Q: A loop leucine, touched by three binder side chains at once, marks this site on a bacterial MIP18 family-like domain-containing protein. The binder is a nanobody.

Target: MCLTRETVIERLKEVYDPELGVNVVDLGLIYRMDIKNGHIFIEMTLTTPGCPLHDTIVNGVKAALSSLPSVESVEVDVVWDPPWTPEKISPEGREWLGF

Starting nanobody: EVQLLESGGGLVQPGGSLRLSCAASGFHFLLLAMSWVRQAPGKGPEWVSGIGALGGKTYYADSVQGRFTISRDNSKNTLYLQMNSLRAEDTAVYYCARIRPGLVKYMRRLSAIDSRGQGTLVTVSS

Predicted complex (target, then binder):
């Protein structure tokens, strides 16, 4: 399996916010994804600053991507600008949450 | 940890009004559907009303439709129930409840609740 954007996105869809039950992609938490020579860089956010689930979600992303074949490194940067808003949630995520 | 604290209950005459509040903390209040459930003395619990995440969609039991209004203030993490035209059969302990994600389409079912508060007593009596 080649390391592609699609492969990375599909693996990220396996990482869930444990309270909401929605994966990080459908929540709109992934702002940027760069893949180069087995090195993955993720720029992401969280639904609120100071979220008590911060470490759980960020570490889940790192672990999920690190398990992919051909991955040499995973770097995750948590950013707060632009701020996350509910409009970033996918149609699938909205249906799951009931809005 | 999830915390839900109801207030605003009391004694009121038939035809009167009360507004219940529920202060929520310890979870993503904005993104979770919420409900009110009541339990009259000697009876089983009954779903009363529900509101979707963000507050766009509201739902009511037939017994309260047109008299009760559910709302939420997401900036204050607070759920409300405005109760108008109260009747004796509305006497109950009212509980603020959080709906398990993924079960919102089943919110009328008590089994969809994953957390609730201690309740606030509403007594409607002449």
């Amino acid at each position: 399996m080649c390391l592609t954007r699609e492969t990375v996105i599909e693996r990220l869809k396996e990482v869930y916010d444990p309270e909401l039950g929605v994966n990080v992609v459908d929540l709109g938490l992934i702002y940027r994804m760069d893949i180069k020579n087995g090195h993955i860089f993720i720029e992401m956010t969280l639904t609120t600053p100071g979220c008590p689930l911060h470490d759980t979600i960020v570490n889940g992303v790192k672990a999920a991507l690190s398990s992919l074949p051909s991955v040499e490194s995973v770097e995750v940067d948590v950013v707060w600008d632009p701020p996350w808003t509910p409009e970033k949630i996918s149609p699938e995520g909205r249906e799951w949450l009931g809005f | 940890e999830v915390q839900l604290l109801e207030s605003g209950g009391g004694l009121v005459q038939p035809g009167g009004s009360l507004r219940l509040s529920c202060a929520a903390s310890g979870f993503h209040f904005l993104l979770l559907a919420m409900s009110w459930v009541r339990q009259a003395p000697g009876k089983g619990p009954e779903w009363v009303s529900g509101i979707g995440a963000l507050g766009g969609k509201t739902y009511y039991a037939d017994s309260v439709q047109g008299r009760f209004t559910i709302s939420r203030d997401n900036s204050k993490n607070t759920l409300y129930l405005q109760m108008n035209s109260l009747r004796a059969e509305d006497t109950a302990v009212y509980y603020c409840a959080r709906i398990r994600p993924g079960l919102v389409k089943y919110m009328r079912r008590l089994s969809a609740i994953d957390s609730r508060g201690q309740g606030t007593l509403v007594t409607v009596s002449s």

How do they meet?

A: That leucine is target Leu20, and the binder's Leu31, Leu32 and Pro101 gather around it. Next door, target Glu19 forms a salt bridge with binder Arg98. Numbering runs sequentially along each chain and follows no antibody scheme. Every structure here, like every gain, loss or tie, is computed rather than measured. Each variant is built on and compared with the template, the best design so far.

Q: Give me a call on Ala53→Thr + Leu54→Phe: keep, cut, or indifferent?

A: Cut; predicted binding worsens. In the template, both CDR2 residues rest on target Phe99, and Leu54 also meets target Pro86. The variant has no reliable placement. The added bulk may fit poorly, but neither mutation can be blamed alone.

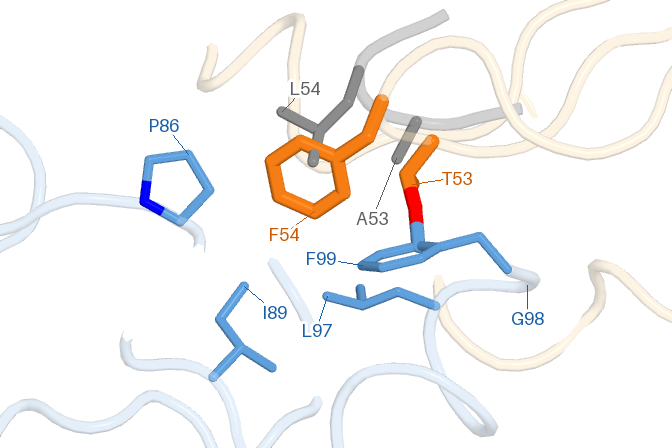
Ala53→Thr + Leu54→Phe near target Pro86 and Phe99, with old side chains gray, new ones orange and target residues blue. Throughout, dashed lines are the polar contacts of just the one model drawn; the discussion ignores those that don't recur across predictions.

Q: Does binding get worse or better with Phe27→Asn + Gly102→Trp?

A: Worse, the predictions say. Phe27 in CDR1 only grazes target Glu19, while Gly102 in CDR3 makes a backbone-to-backbone hydrogen bond with target Trp96. No dependable complex emerges, possibly because tryptophan obstructs that close approach.

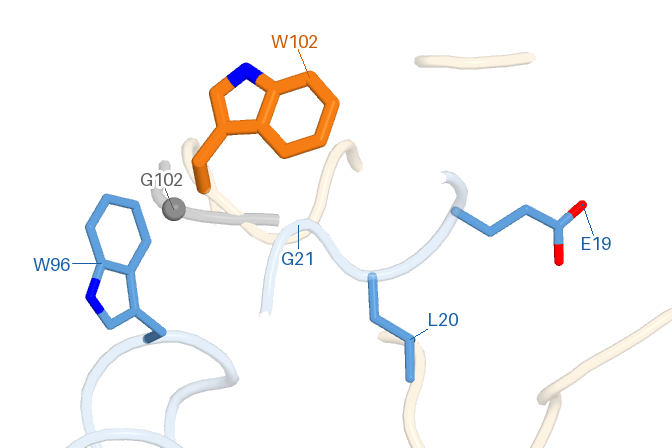
Gly102→Trp near target Glu19, Leu20 and Trp96.

Q: Is the effect of Leu31→Met on affinity positive, negative, or null?

A: Negative, as computed. Leu31 in CDR1 nestles against target Leu20, Thr47 and Trp84, and with methionine the binder's position becomes uncertain. Both are hydrophobic, so leucine's branched shape probably matters.

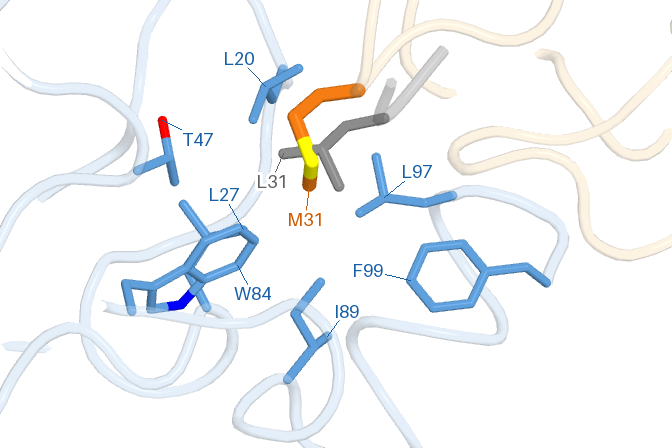
Leu31→Met among target Leu20, Thr47 and Trp84.

Q: Is Leu54→Tyr a gain or a loss for binding?

A: A predicted gain, and this becomes the template. Tyrosine keeps leucine's contacts with target Pro86 and Phe99, and adds packing and a hydrogen bond with target Glu87. A ring tipped with a hydroxyl plausibly suits this nonpolar patch with its acidic edge. Elsewhere, binder Ala53 gains a backbone hydrogen bond with target Gly98, while binder His28 stops leaning on target Glu19.

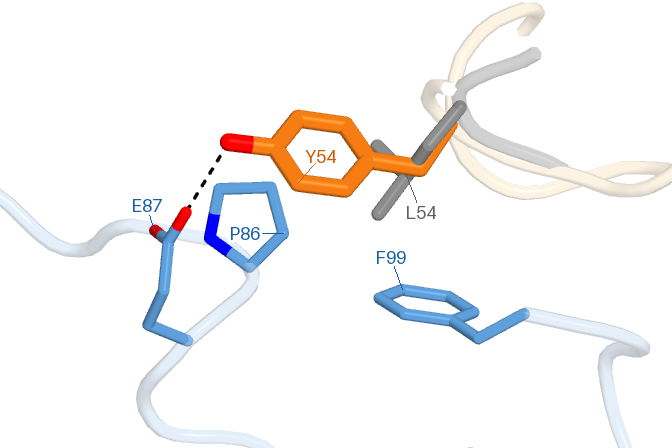
Leu54→Tyr beside target Pro86, Glu87 and Phe99.

Q: Tell me plainly whether Gly102→Val + Val104→Trp helps or harms binding.

A: It harms modelled binding greatly. In the template's CDR3, Gly102 bonds to the backbone of target Trp96 and Val104 lies against target Gly98. The variant cannot be placed with confidence, suggesting too little room for one or both larger residues.

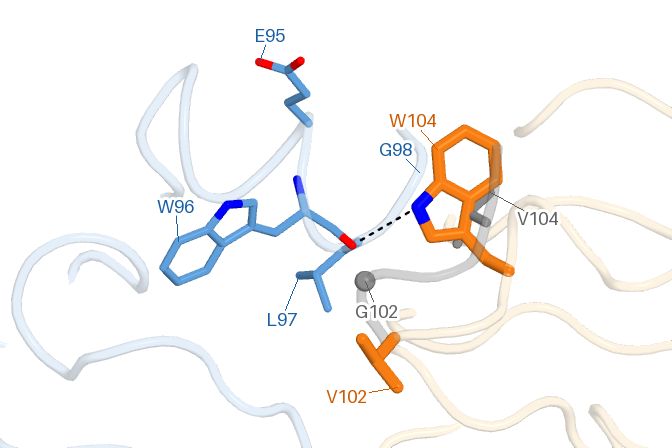
Gly102→Val + Val104→Trp near target Trp96, Leu97 and Gly98.

Q: Keep, cut, or indifferent on Phe27→Arg + Ala33→Trp?

A: Cut; expected binding falls sharply. The original CDR1 residues only brush target Glu19 and Leu97, respectively, and the variant yields no trustworthy arrangement. Such light contacts do not explain the loss, though tryptophan may overfill alanine's space.

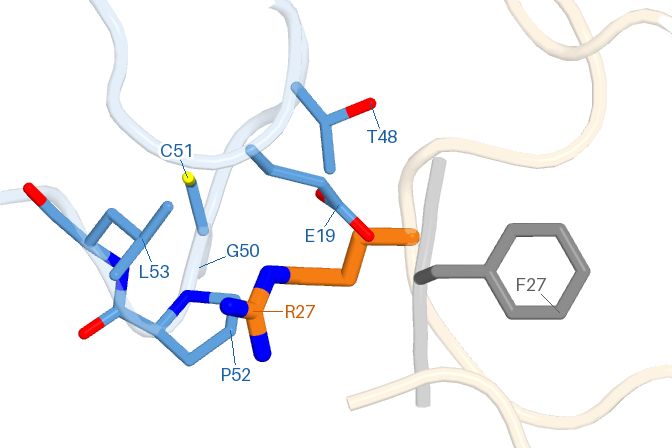
Phe27→Arg, laid onto the template's pose, near target Glu19 and Thr48.

Q: Is binding worse or better with Leu32→Val + Pro101→Ala?

A: Most likely worse, by prediction. The shorter Val32 hardly reaches target Leu20, and Ala101 keeps that leucine but loses proline's contact with target Trp96. Binder Gly102 loses its bond to the same tryptophan, and Tyr54 its packing on target Glu87. New contacts from binder Ala53 and Val104 to target Leu97 apparently fail to compensate.

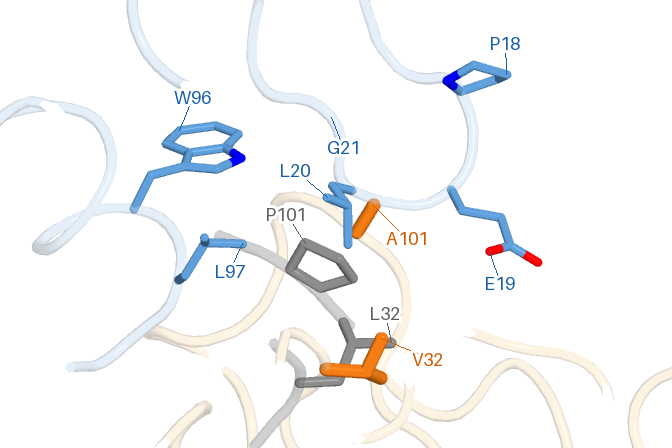
Leu32→Val + Pro101→Ala around target Leu20 and Trp96.

Q: Is Leu30→Ala positive, negative, or null for affinity?

A: Negative in the model. Leu30 in CDR1 rests on target Pro86, whereas alanine makes no lasting contact. Binder Tyr54 also loses its hydrogen bond and packing with target Glu87, so the leucine may steady this edge of the interface.

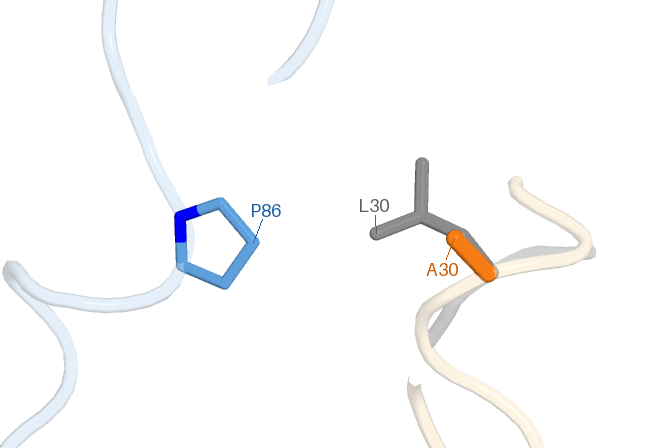
Leu30→Ala beside target Pro86.

Q: In your view, is Phe27→Thr + Leu31→Ile a gain or a loss?

A: Seemingly a loss, as modelled. Thr27 turns a faint touch on target Glu19 into a hydrogen bond, and binder His28 regains contact there. Ile31 trades target Thr47 for Pro86 and Leu97, while binder Leu32 comes off target Leu20. The new contacts may be worth less than those surrendered.

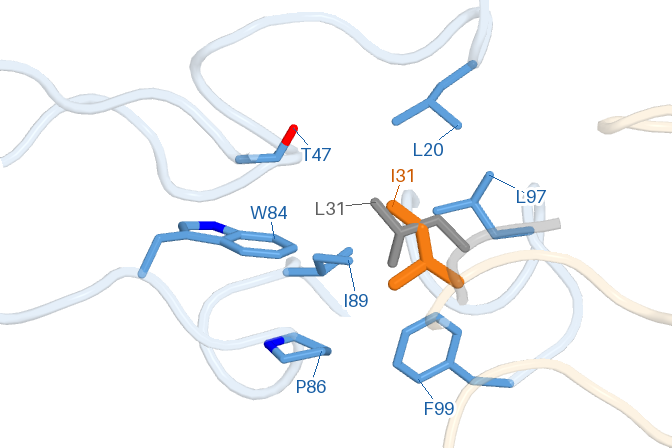
Leu31→Ile among target Leu20, Thr47, Trp84 and Pro86.

Q: Does Leu32→Phe + Arg109→Leu help or harm?

A: It helps predicted binding, and both mutations join Tyr54 in the template. Phe32 keeps leucine's contact with target Leu20 and extends to Glu19, although binder Pro101 slips off target Trp96. Position 109 in CDR3 has no stable target contact before or after. The broader aromatic face is the likelier cause, but the pair leaves that unproven.

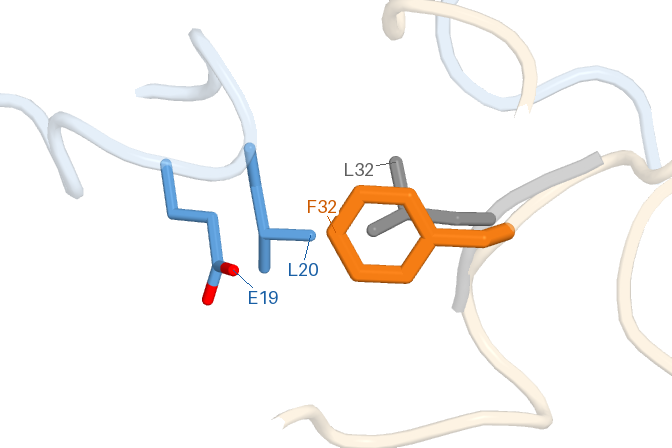
Leu32→Phe beside target Glu19 and Leu20.

Q: What is your call on Lys57→Arg: keep, cut, or indifferent?

A: Cut; computed binding worsens. Neither positively charged side chain at this CDR2 position holds on to the target, so the contacts offer no explanation.

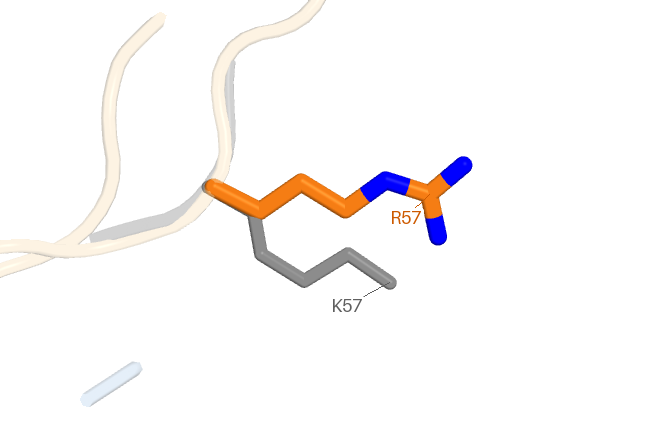
Lys57→Arg, with no target residue close enough to draw.

Q: On the present template, does Leu30→Ala make binding worse or better?

A: Far worse, by prediction. Shortening the side chain again removes its contact with target Pro86. Binder Leu31 now reaches that proline, but appears to be a poor substitute.

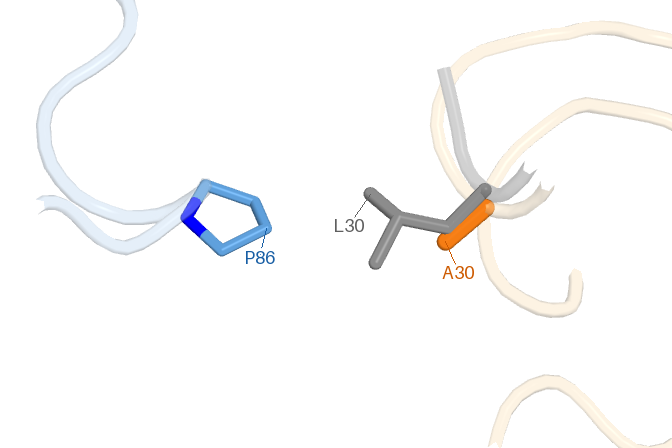
Leu30→Ala next to target Pro86.

Q: Is the effect of Gly55→Asp positive, negative, or null?

A: About null, as computed, so the template stands. Neither residue at this CDR2 position engages the target steadily, which may be why the charge is tolerated. Binder His28 picks up target Thr48 without evident benefit.

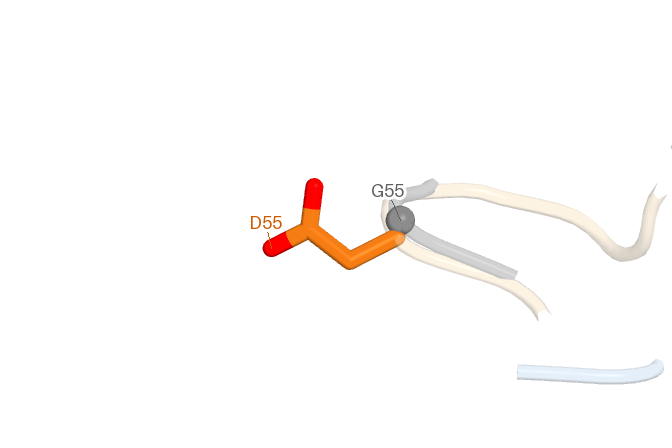
Gly55→Asp, with no target residue near enough to show.

Q: Would you count Leu31→Asn + Gly56→Val as a gain or a loss?

A: A large predicted loss. The template's Leu31 touches target Leu20, Thr47, Trp84 and Phe99, while its Gly56 only skims that phenylalanine. The variant finds no convincing fit. A polar amide probably suits this largely nonpolar patch badly, though valine could also strain CDR2.

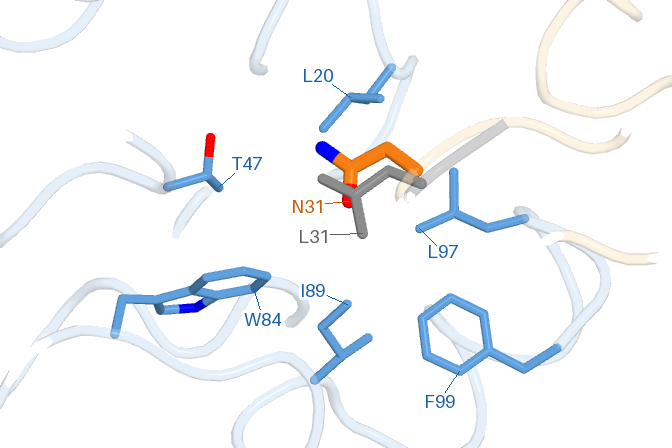
Leu31→Asn, laid onto the template's pose, among target Leu20, Trp84 and Phe99.

Q: Plainly, does Pro101→Trp help or harm?

A: It harms expected binding severely. Proline fits against target Leu20 and Leu97, and with tryptophan the complex is uncertain. The large ring likely crowds the space, and CDR3 may also miss proline's rigidity.

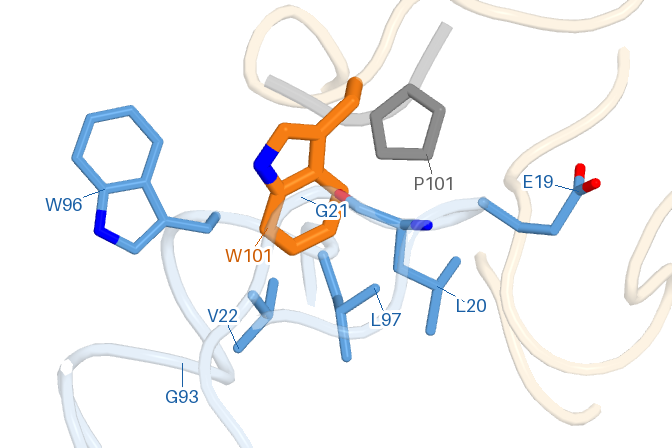
Pro101→Trp near target Leu20, Trp96 and Leu97.

Q: Give me a call on Ala53→Met: keep, cut, or indifferent?

A: Cut; modelled binding is much weaker. Alanine touches target Phe99 while its backbone bonds to target Gly98. Methionine leaves no reliable placement, like the earlier variant containing threonine here, suggesting that this close approach needs a small side chain.

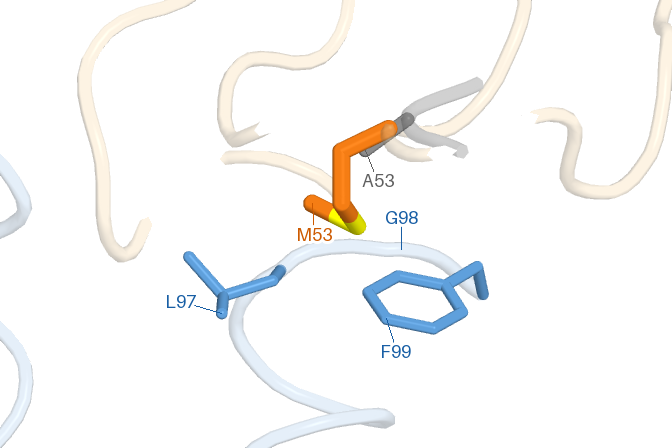
Ala53→Met beside target Leu97, Gly98 and Phe99.

Q: Does binding get worse or better with Phe32→Leu + Gly102→Pro?

A: Much worse, the model indicates. Leu32 keeps target Leu20 but gives up Glu19. Pro102 loses glycine's bond to target Trp96 and has no steady contact, perhaps because proline restricts the backbone and lacks an amide hydrogen. Binder His28 and Ala53 gain backbone hydrogen bonds to target Glu19 and Leu97, respectively, apparently to little avail. Either mutation could contribute to the loss.

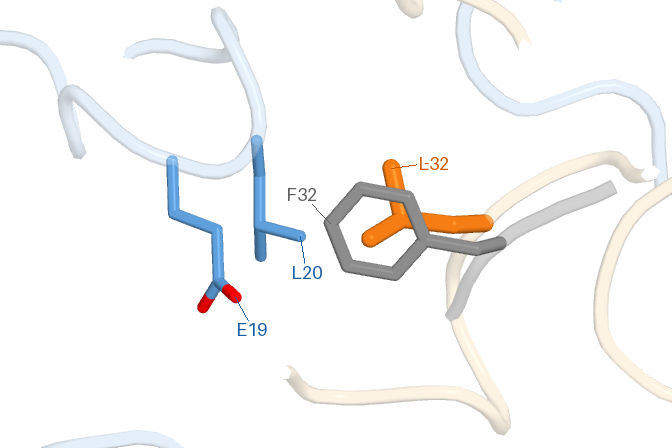
Phe32→Leu beside target Glu19 and Leu20.

Q: Is Leu31→Ile + Gly102→Leu positive, negative, or null for affinity?

A: Strongly negative, by prediction. Leu31 normally sits among target Leu20, Thr47, Trp84 and Phe99, and Gly102 bonds to target Trp96. With no dependable structure for the variant, altered branching at one position and crowding at the other are only plausible causes.

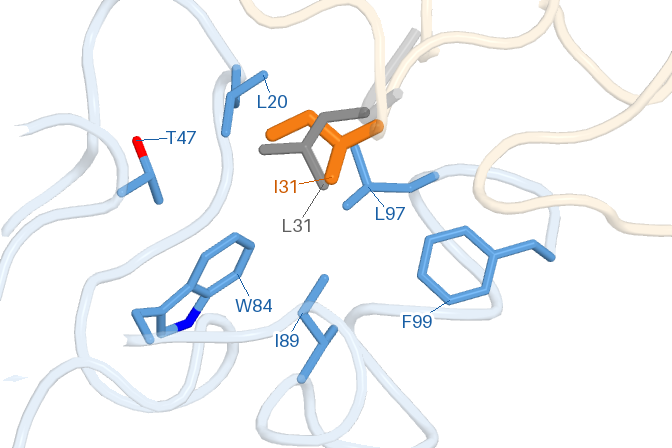
Leu31→Ile among target Leu20, Thr47, Trp84 and Phe99.

Q: Is Leu31→Val + Arg98→Tyr a gain or a loss?

A: A heavy computed loss, with no credible placement. Valine has less reach than leucine toward target Leu20 and Trp84, and neutral tyrosine cannot reproduce the CDR3 arginine's salt bridge to target Glu19. Both may matter, but their shares cannot be separated.

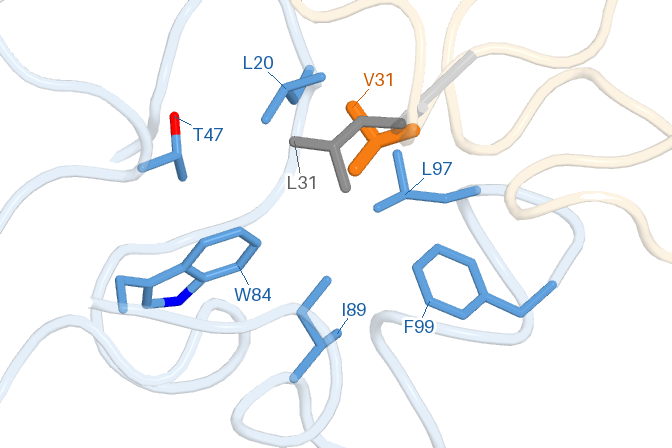
Leu31→Val, laid onto the template's pose, near target Leu20, Thr47 and Trp84.

Q: Which design comes out best overall?

A: The one carrying Leu32→Phe + Leu54→Tyr + Arg109→Leu. It is predicted to bind far better than the starting nanobody, with moderate confidence in its modelled interface.

Final nanobody: EVQLLESGGGLVQPGGSLRLSCAASGFHFLLFAMSWVRQAPGKGPEWVSGIGAYGGKTYYADSVQGRFTISRDNSKNTLYLQMNSLRAEDTAVYYCARIRPGLVKYMRLLSAIDSRGQGTLVTVSS

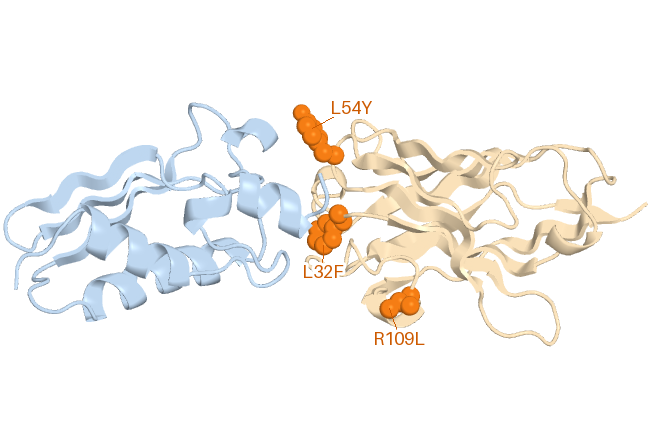
The whole final complex, with the target pale blue, the binder pale orange and side chains that differ from the start as orange spheres.

Q: What does this target want from a binder?

A: The predictions favor closely fitted nonpolar side chains around target Leu20: leucine at binder position 31, compact proline at 101 and probably phenylalanine at 32. At target Pro86 they favor binder Leu30 and Tyr54, whose hydroxyl can reach target Glu87. The preferred design also keeps two other polar links, from binder Arg98 to target Glu19 and from binder His28 to target Thr47, though neither is tested alone.

Along target Trp96 to Phe99, the predictions favor small binder residues that let the backbones hydrogen-bond, namely Ala53 and Gly102, although the evidence for glycine comes entirely from paired mutations. They weigh against bulk at binder positions 53, 101 and 102, against trimming Leu30, and against replacing Leu31, even with a similarly hydrophobic residue.